# Antibody variants against CowN

The target is the N(2)-fixation sustaining protein CowN from Chromatiaceae, whose residues appear without a prefix: MSQAAVKIDRYITFEGIECDEQARRVLDCIRDCIEAPEASSWSAYFERKLDEITRMGQDELFVVGSQVNYIRALFEHHGHREGLDLLDRIEDECC

The starting antibody Fv, with heavy (H:) and light (L:) chains each numbered sequentially: VH: QVQLVQSGAEVKKPGASVKVSCKAFGYTFASYEIHWVRQAPGQGLEWVGWITPKRGTTNYAQKFQGRVTMTRDTSISTAYMELSRLRSDDTAVYYCARPDDSNIGLAIWGQGTMVTVSS VL: DIQMTQSPSSVSASVGDRVTIACRASESIRDLLNWYQQRPGKAPQLLIYLASSLQSGVPSRFSGSGSGTDFTLTINSLQPEDFATYYCQQDETDHLTFGGGTKLEIK

Co-folded model of the target and the binder:
Amino acid sequence: MSQAAVKIDRYITFEGIECDEQARRVLDCIRDCIEAPEASSWSAYFERKLDEITRMGQDELFVVGSQVNYIRALFEHHGHREGLDLLDRIEDECC
Amino acid sequence: QVQLVQSGAEVKKPGASVKVSCKAFGYTFASYEIHWVRQAPGQGLEWVGWITPKRGTTNYAQKFQGRVTMTRDTSISTAYMELSRLRSDDTAVYYCARPDDSNIGLAIWGQGTMVTVSS
Amino acid sequence: DIQMTQSPSSVSASVGDRVTIACRASESIRDLLNWYQQRPGKAPQLLIYLASSLQSGVPSRFSGSGSGTDFTLTINSLQPEDFATYYCQQDETDHLTFGGGTKLEIK
């Protein structure tokens, strides 16, 4: 049985796949803020959170969705416009 | 057991400086910022500032800018707050605190250090 | 800085009572509000974060509500250990500010 047939039997949706991908993009924007020269309490918190996600294999979309207000504060503090736009899209389309 | 243990009480004269220590136990010190919060006798809580131990970045409340210096020594998991040009209204208990594991609320507090400024 | 105003400054109540404490921010802080309890002679303890989320280990008789500028802490069926001072604190900015506190006294 080929991988294509297994794909048909699963209920992985395009909407679910796109939201997981957008969550990963939000996490990439968070990493940009963490790596900026100026630290904030938000960047310190998310540095720990990203390490925890990796170490424990947590669901990235769930983490993003449950942390939206903290993520927004991070992006606003660091002026991350792309991240803010992406976060708004996730909030509208995936949460 | 996660905890923060602070240095002992201090009595100072006006114009002096004080340096309070906060030693961390039971967690990765570099991973959490340390906040300093003070409380004058019979009064409310007042945020002084924070330091990120990993980078040494500080952020001070406007009221203390120019008089407070926050530092850390990561080799002994200890944060410090130094307040200079002391005056009688600096008399307070000074707490260090760090955020929770899962949110940024201040979940872990030191026992407090009483600093008394009197002539 | 964002000013946080608590009311009342003190309240007297009996064991078993329901008490509400108000906190108002000078500008919107969304839901980025924490509540702390401080018993006499002790360091503060985190009760609630994100306006309404209960910190681990905090009894369910505590609840928080509100968003924007107006927030409340509610304590249902007061217990003897709840007689303490309560503080709100905003996380909207990296310059944290606390409310002036509300002292809850036994009647």
């Amino acid at each position: 049985m080929s991988q294509a047939a297994v794909k048909i039997d699963r209920y992985i949706t395009f909407e679910g796949i796109e939201c997981d991908e957008q969550a990963r993009r939000v996490l990439d924007c968070i990493r940009d803020c963490i790596e900026a020269p100026e630290a904030s309490s938000w960047s310190a918190y998310f540095e720990r959170k990203l390490d925890e996600i990796t170490r424990m294999g947590q669901d990235e979309l769930f983490v993003v969705g449950s942390q939206v207000n903290y993520i927004r504060a991070l992006f606003e503090h660091h002026g991350h416009r792309e991240g803010l736009d992406l976060l708004d899209r996730i909030e509208d389309e995936c949460c | 057991q996660v905890q923060l243990v602070q240095s002992g009480a201090e009595v100072k004269k006006p114009g002096a400086s004080v340096k309070v220590s906060c030693k961390a136990f039971g967690y990765t010190f570099a991973s959490y910022e340390i906040h300093w919060v003070r409380q004058a006798p019979g009064q409310g809580l007042e945020w002084v500032g924070w330091i990120t131990p990993k980078r040494g970045t500080t952020n001070y409340a406007q009221k203390f800018q120019g008089r407070v210096t926050m530092t850390r020594d990561t080799s002994i998991s200890t944060a410090y707050m130094e307040l200079s040009r002391l005056r009688s209204d600096d008399t307070a208990v000074y707490y260090c605190a760090r955020p929770d594991d899962s949110n940024i609320g201040l979940a872990i507090w030191g026992q407090g250090t009483m600093v008394t400024v009197s002539s | 800085d964002i000013q946080m105003t608590q009311s009342p400054s003190s309240v007297s109540a009996s064991v078993g009572d329901r008490v509400t404490i108000a906190c108002r921010a000078s500008e919107s802080i969304r839901d980025l509000l924490n509540w702390y309890q401080q018993r006499p002679g002790k360091a503060p303890q985190l009760l609630i974060y994100l306006a309404s989320s209960l910190q681990s280990g905090v009894p369910s008789r505590f609840s928080g509500s509100g968003s924007g500028t107006d927030f409340t802490l509610t304590i249902n069926s007061l217990q003897p250990e709840d007689f303490a001072t309560y503080y709100c604190q905003q996380d909207e900015t990296d310059h944290l500010t606390f409310g002036g506190g509300t002292k809850l006294e036994i009647k």

All structures and outcomes here are computed rather than measured, with each effect drawn from a comparison of predicted interfaces.

## H:I104L

Problem: In the starting design, our first reference, H:Ile104 of CDR-H3 rests against Trp42, Tyr45 and Tyr70, and its backbone hydrogen-bonds to Tyr70. Evaluate H:I104L: better binder, worse binder, or equivalent?

Solution: A better binder, by prediction, and the new reference. Leucine keeps the same contacts. Elsewhere, L:Arg30 gains contact with Arg72 and L:Leu32 with Asn69, while H:Trp50 leaves Ser41. Leucine branches farther from the backbone, which may fit this aromatic patch more comfortably.

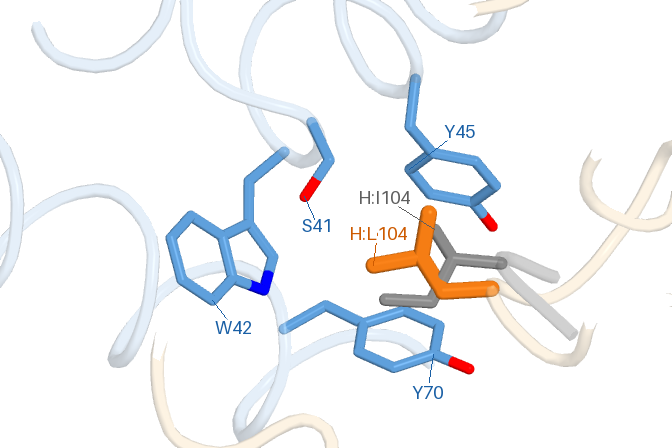
H:I104L, with the old side chain in gray, the new one in orange, and target Ser41, Trp42, Tyr45 and Tyr70 in blue. In every panel, a dashed line is a polar contact in that particular model; the text counts only contacts that most of the models share.

## L:R30L

Problem: L:Arg30 in CDR-L1 forms a salt bridge with Glu76 and lies against the similarly charged Arg72. Does L:R30L disrupt the binder's association with the target?

Solution: Yes, the predicted association weakens, so the reference stands. Leucine still touches Arg72 but cannot pair with Glu76. The salt bridge probably outweighs any repulsion between the arginines.

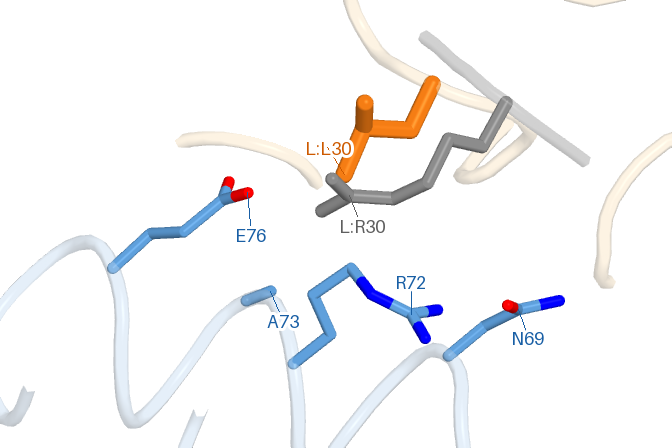
L:R30L beside target Asn69, Arg72, Ala73 and Glu76.

## H:W50L/L:T93I

Problem: H:Trp50 in CDR-H2 contacts Ser40, and L:Thr93 in CDR-L3 grazes Trp42. What does H:W50L/L:T93I do to affinity for the target?

Solution: It leaves predicted affinity about the same, and neither swap is kept. H:Leu50 meets Ala39, Ser40 and Ser41, while L:Ile93 brushes Trp42 and His77. H:Arg55 loses its hydrogen bonds to the backbone of Ile34 and Ala36, perhaps offsetting the added packing.

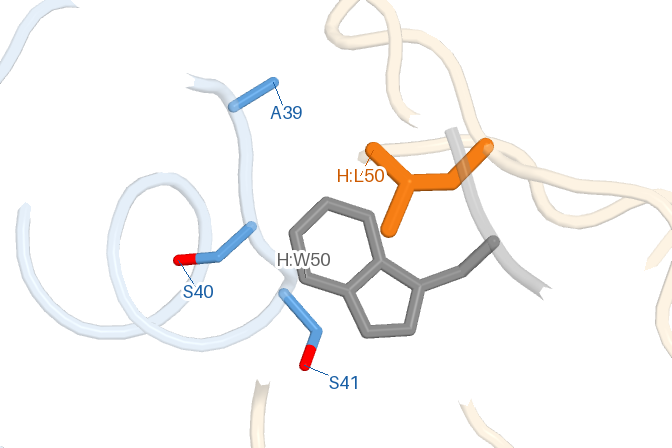
H:W50L beside target Ala39, Ser40 and Ser41.

## L:E92R

Problem: L:Glu92 in CDR-L3 sits near Glu76. If the binder carried L:E92R, would its binding to the target get stronger?

Solution: Yes, it is predicted to get stronger, and this mutant becomes the reference. L:Arg92 forms a salt bridge with Glu76, and L:Asp31 settles against Asn69. The likely benefit is that repulsion between two acids gives way to attraction.

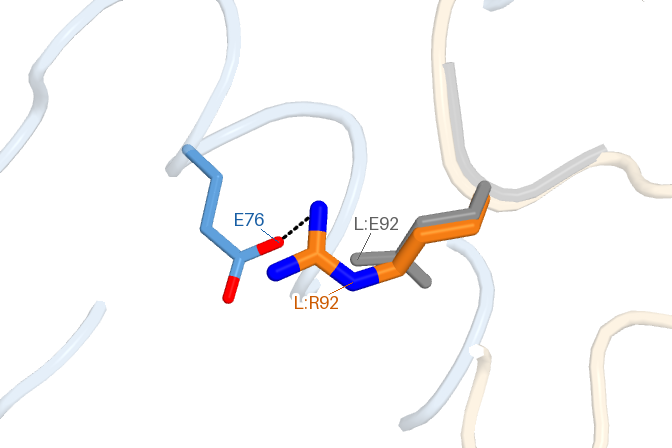
L:E92R beside target Glu76.

## L:T93Y

Problem: L:Thr93 in CDR-L3 makes only glancing contact with Trp42. What is the expected affinity change for the L:T93Y variant?

Solution: A large predicted decrease, so threonine stays. Tyrosine finds no lasting partner on the target, and H:Ser31 loses its packing against Arg48. These contacts do not explain so large an effect, though the bulky ring might disturb the loop.

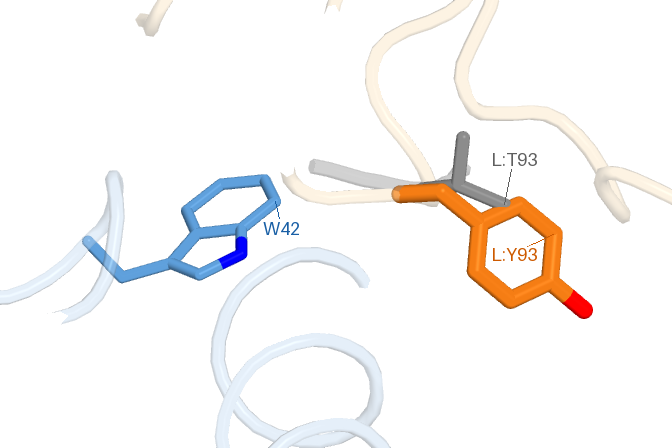
L:T93Y with target Trp42.

## H:L104G

Problem: H:Leu104 lies against Trp42, Tyr45 and Tyr70, with a backbone hydrogen bond to Tyr70. Evaluate H:L104G: better binder, worse binder, or equivalent?

Solution: A worse binder in the model, and leucine stays. Glycine keeps the hydrogen bond but has no side chain to cover the three rings. Several other contacts shift, but the lost hydrophobic packing is the likeliest cause.

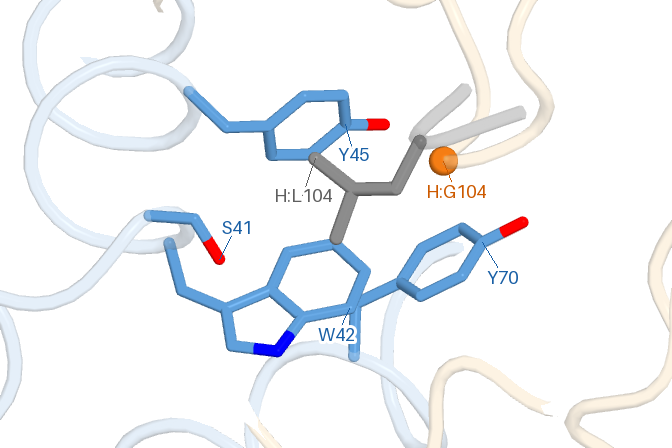
H:L104G among target Ser41, Trp42, Tyr45 and Tyr70.

## H:L104I

Problem: H:Leu104 touches the same three aromatic residues, in a reference that now includes L:Arg92. Does H:L104I disrupt association with the target?

Solution: Yes, modelled association is weaker, and the swap is dropped. Isoleucine keeps leucine's partners, although L:Asp94 loses contact with Trp42. This agrees with the first mutant and suggests that shape matters here even between side chains of equal size.

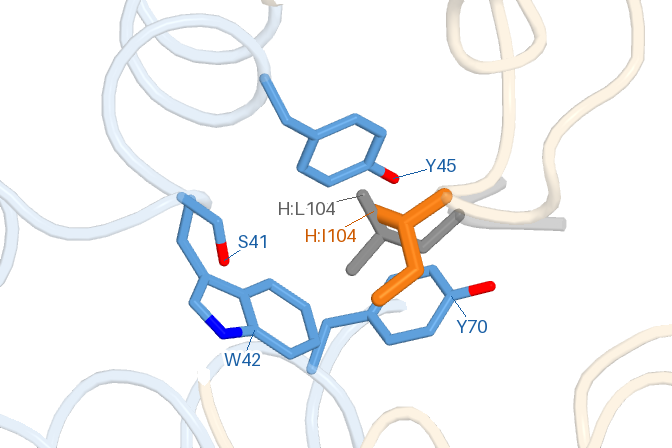
H:L104I among target Ser41, Trp42, Tyr45 and Tyr70.

## H:N103L

Problem: H:Asn103 in CDR-H3 leans on Tyr70. Please excuse the basic question, but what does H:N103L do to affinity?

Solution: It sharply reduces predicted affinity, and the reference is unchanged. The model cannot place this mutant reliably on the target, so no new contacts can be read. The small, polar asparagine may help the loop hold its binding shape.

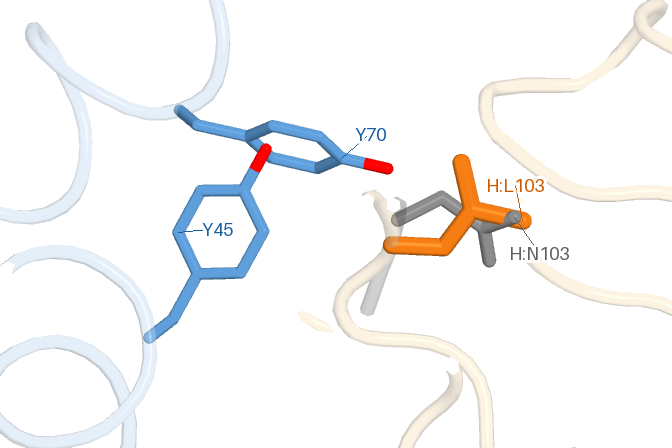
H:N103L with target Tyr45 and Tyr70.

## H:T57L

Problem: H:Thr57 in CDR-H2 touches Ala39, in a target loop. If the binder carried H:T57L, would binding get stronger?

Solution: No, predicted binding stays about the same, and threonine is retained. Leucine also touches Ala39, while L:Asp94 loses its hydrogen bonds to Ser41. The larger side chain apparently finds little extra surface to bury.

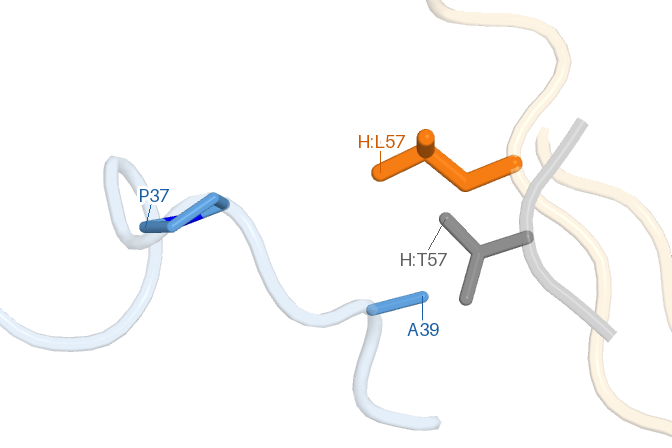
H:T57L beside target Pro37 and Ala39.

## L:L50A

Problem: L:Leu50 in CDR-L2 rests against Tyr70. What is the expected affinity change for the L:L50A variant?

Solution: None to speak of in the prediction, and the reference stands. Alanine makes no consistent contact with the target. The loss may be tolerable because H:Asn103, H:Leu104 and L:Leu32 also cover Tyr70.

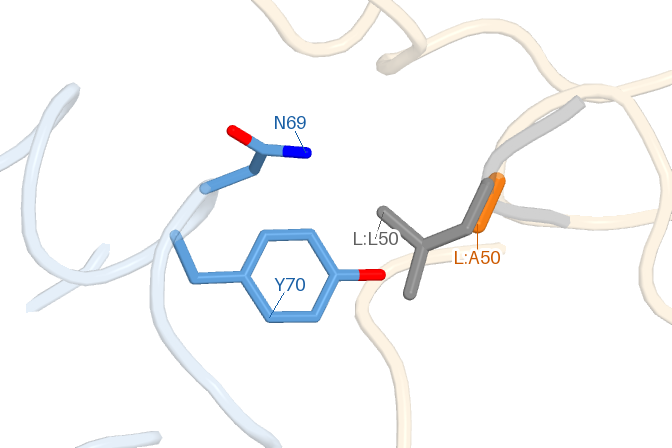
L:L50A with target Asn69 and Tyr70.

## H:S31D

Problem: H:Ser31 in CDR-H1 lies against Arg48 and hydrogen-bonds to it through its own backbone. Evaluate H:S31D: better binder, worse binder, or equivalent?

Solution: Equivalent, as computed, so serine stays. Aspartate only skims Ala44 and Arg48, and the backbone bond from H:Asp100 to Arg48 disappears. No salt bridge forms, a reminder that nearby opposite charges also need suitable geometry to pair.

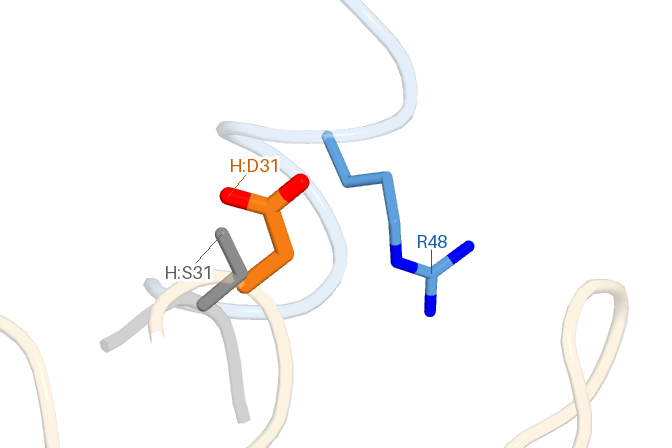
H:S31D beside target Arg48.

## H:Y32F

Problem: H:Tyr32 in CDR-H1 also lies against Arg48. Does H:Y32F disrupt association with the target?

Solution: No, predicted association is essentially unaffected, and the reference keeps tyrosine. Phenylalanine preserves the Arg48 contact, and H:Arg55 gains a salt bridge with Glu47. The tyrosine hydroxyl seems to contribute little.

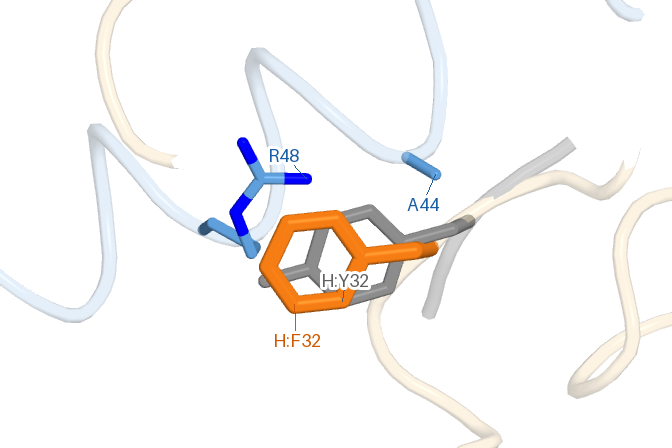
H:Y32F beside target Ala44 and Arg48.

## H:Y32G/L:Y49K

Problem: H:Tyr32 contacts Arg48, while the framework residue L:Tyr49 just reaches Tyr70. What does H:Y32G/L:Y49K do to affinity?

Solution: It greatly reduces modelled affinity, and both swaps are dropped. No dependable binding arrangement emerges. Removing the ring beside Arg48 could be responsible, as could placing a charge near Tyr70, but this mutant cannot separate the two.

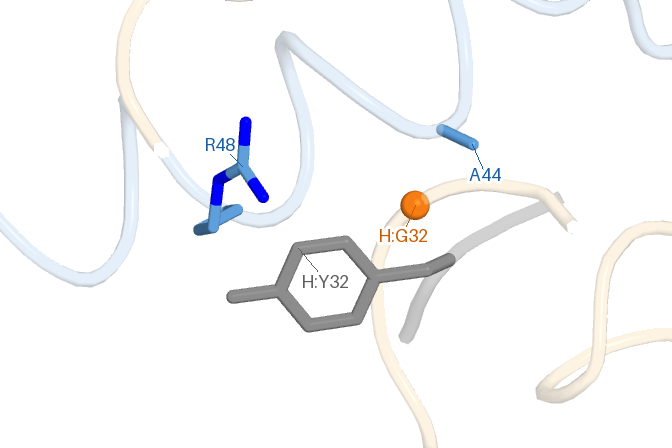
H:Y32G with target Ala44 and Arg48.

## H:E33L/H:S102D

Problem: H:Glu33 in CDR-H1 touches Ser41, and the backbone of H:Ser102 in CDR-H3 hydrogen-bonds to Tyr45. If the binder carried H:E33L/H:S102D, would binding get stronger?

Solution: Yes, much stronger by prediction, and this mutant becomes the reference. H:Leu33 covers Ser41 and Ala44. H:Asp102 keeps the Tyr45 bond, adds a backbone bond to Gln67 and forms a salt bridge with Lys49, though it also approaches the acidic Glu52.

Nearby, H:Arg55 pairs with Glu47 and the H:Asn103 backbone bonds to Tyr45, while some hydrogen bonds to Arg48 and Ala36 are lost. Better nonpolar packing and the new charge pair may both help, but neither swap is tested alone.

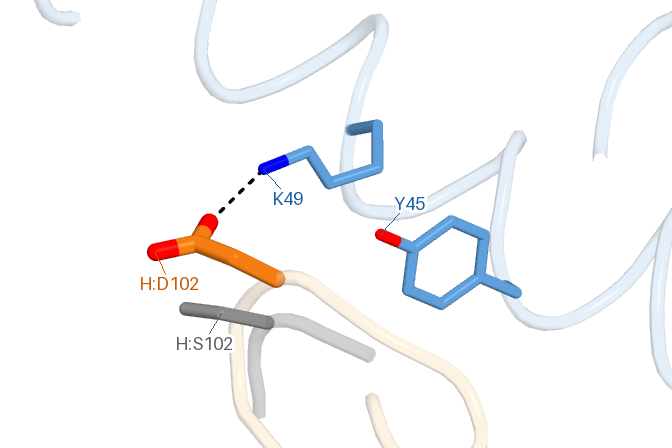
H:S102D beside target Tyr45 and Lys49.

## H:N103I

Problem: H:Asn103 now touches Tyr70 and makes a backbone hydrogen bond to Tyr45. What is the expected affinity change for the H:N103I variant?

Solution: A predicted decrease, so asparagine stays. Isoleucine loses the hydrogen bond and only brushes the two tyrosines. Together with H:N103L, this suggests that branched hydrophobic side chains suit the position poorly, despite its aromatic neighbours.

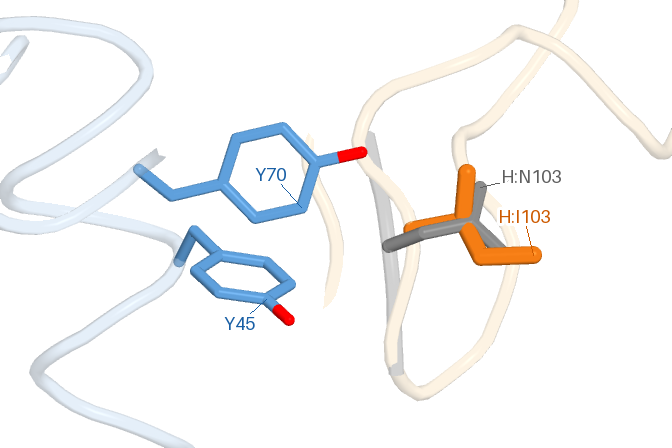
H:N103I with target Tyr45 and Tyr70.

## H:D101I/H:D102E

Problem: In CDR-H3, the H:Asp101 backbone bonds to Arg48. H:Asp102 bonds to Tyr45 and Gln67 and pairs with Lys49, near Glu52. Evaluate H:D101I/H:D102E: better binder, worse binder, or equivalent?

Solution: A worse binder, as modelled, and both aspartates remain. H:Ile101 keeps the Arg48 bond. H:Glu102 retains Tyr45 and Lys49 and stays near Glu52, but loses Gln67, while H:Asn103 loses its bond to Tyr45. Either swap might shift the loop enough to weaken these backbone interactions.

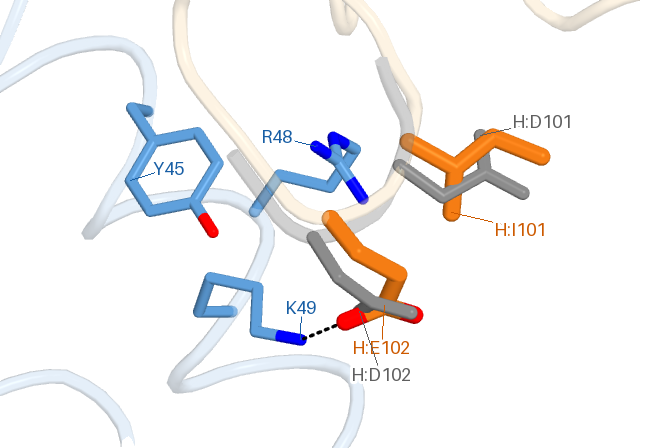
H:D101I/H:D102E beside target Tyr45, Arg48 and Lys49.

## L:L50A/L:D94H

Problem: L:Leu50 now touches Asn69 and Tyr70. L:Asp94 in CDR-L3 sits against Ser40, Ser41 and Trp42, hydrogen-bonding to the side chain and backbone of Ser41. Does L:L50A/L:D94H disrupt association with the target?

Solution: Yes, predicted association is severely disrupted, and the reference stands. L:Ala50 has no stable target contact. L:His94 touches Ser41, Trp42 and His77 but lacks the Ser41 hydrogen bonds. H:Arg55 trades Glu47 for contacts around Ala36 to Ala39, H:Leu33 loses Ala44, and H:Asp102 loses Gln67.

Because L:L50A alone is neutral on an earlier reference, L:D94H is the likelier cause. The Ser41 bonds may not be the whole explanation, since H:T57L loses them without an evident cost.

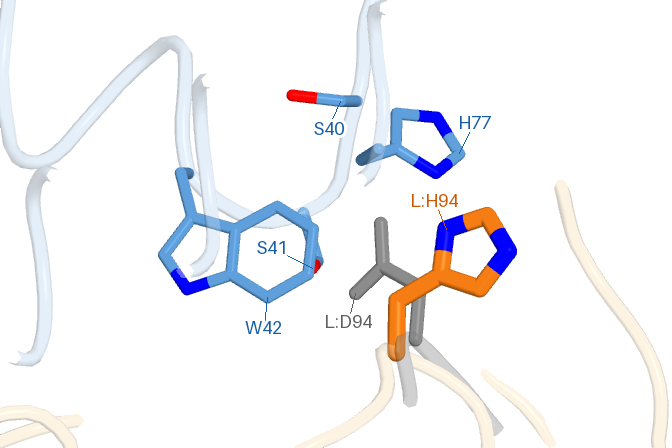
L:D94H beside target Ser40, Ser41, Trp42 and His77.

## H:E33L/H:S102D/H:I104L/L:E92R

The best design overall carries these four swaps and is predicted to bind far better than the start, with a confidently modelled interface.

Its sequence: VH: QVQLVQSGAEVKKPGASVKVSCKAFGYTFASYLIHWVRQAPGQGLEWVGWITPKRGTTNYAQKFQGRVTMTRDTSISTAYMELSRLRSDDTAVYYCARPDDDNLGLAIWGQGTMVTVSS VL: DIQMTQSPSSVSASVGDRVTIACRASESIRDLLNWYQQRPGKAPQLLIYLASSLQSGVPSRFSGSGSGTDFTLTINSLQPEDFATYYCQQDRTDHLTFGGGTKLEIK

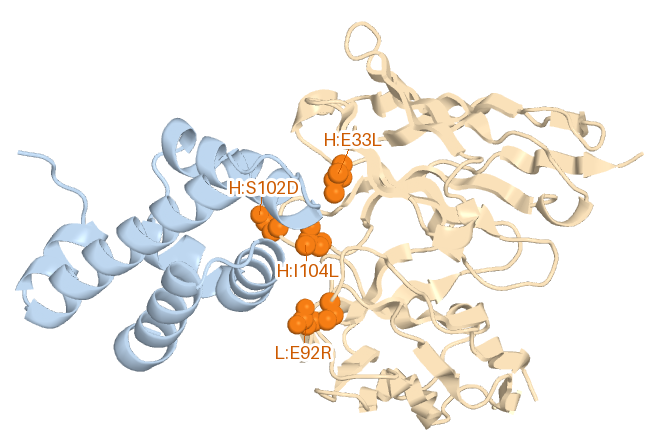
The whole final complex, with the target in pale blue, the binder in pale orange and the side chains of H:E33L/H:S102D/H:I104L/L:E92R as orange spheres.

## What CowN wants from a binder

The predictions favor an interface centred on CDR-H3. Leucine at H:104 suits the aromatic patch of Trp42, Tyr45 and Tyr70 better than isoleucine or glycine, and asparagine is preferred at H:103. Aspartate at H:102, facing Lys49, and leucine at H:33, over Ser41 and Ala44, are favored as a pair.

On the light chain, they favor arginines at L:30 and L:92 to pair with Glu76, and probably aspartate at L:94 against Ser41. Either tyrosine or phenylalanine serves at H:32 beside Arg48, while H:31, H:50, H:57 and L:50 each tolerate a swap in at least one mutant.

The predictions argue against branched hydrophobic residues at H:103, an acid facing Glu76 and a bulky ring at L:93. They also disfavor H:Y32G/L:Y49K, H:D101I/H:D102E and L:L50A/L:D94H, though the share of each swap in those pairs remains uncertain.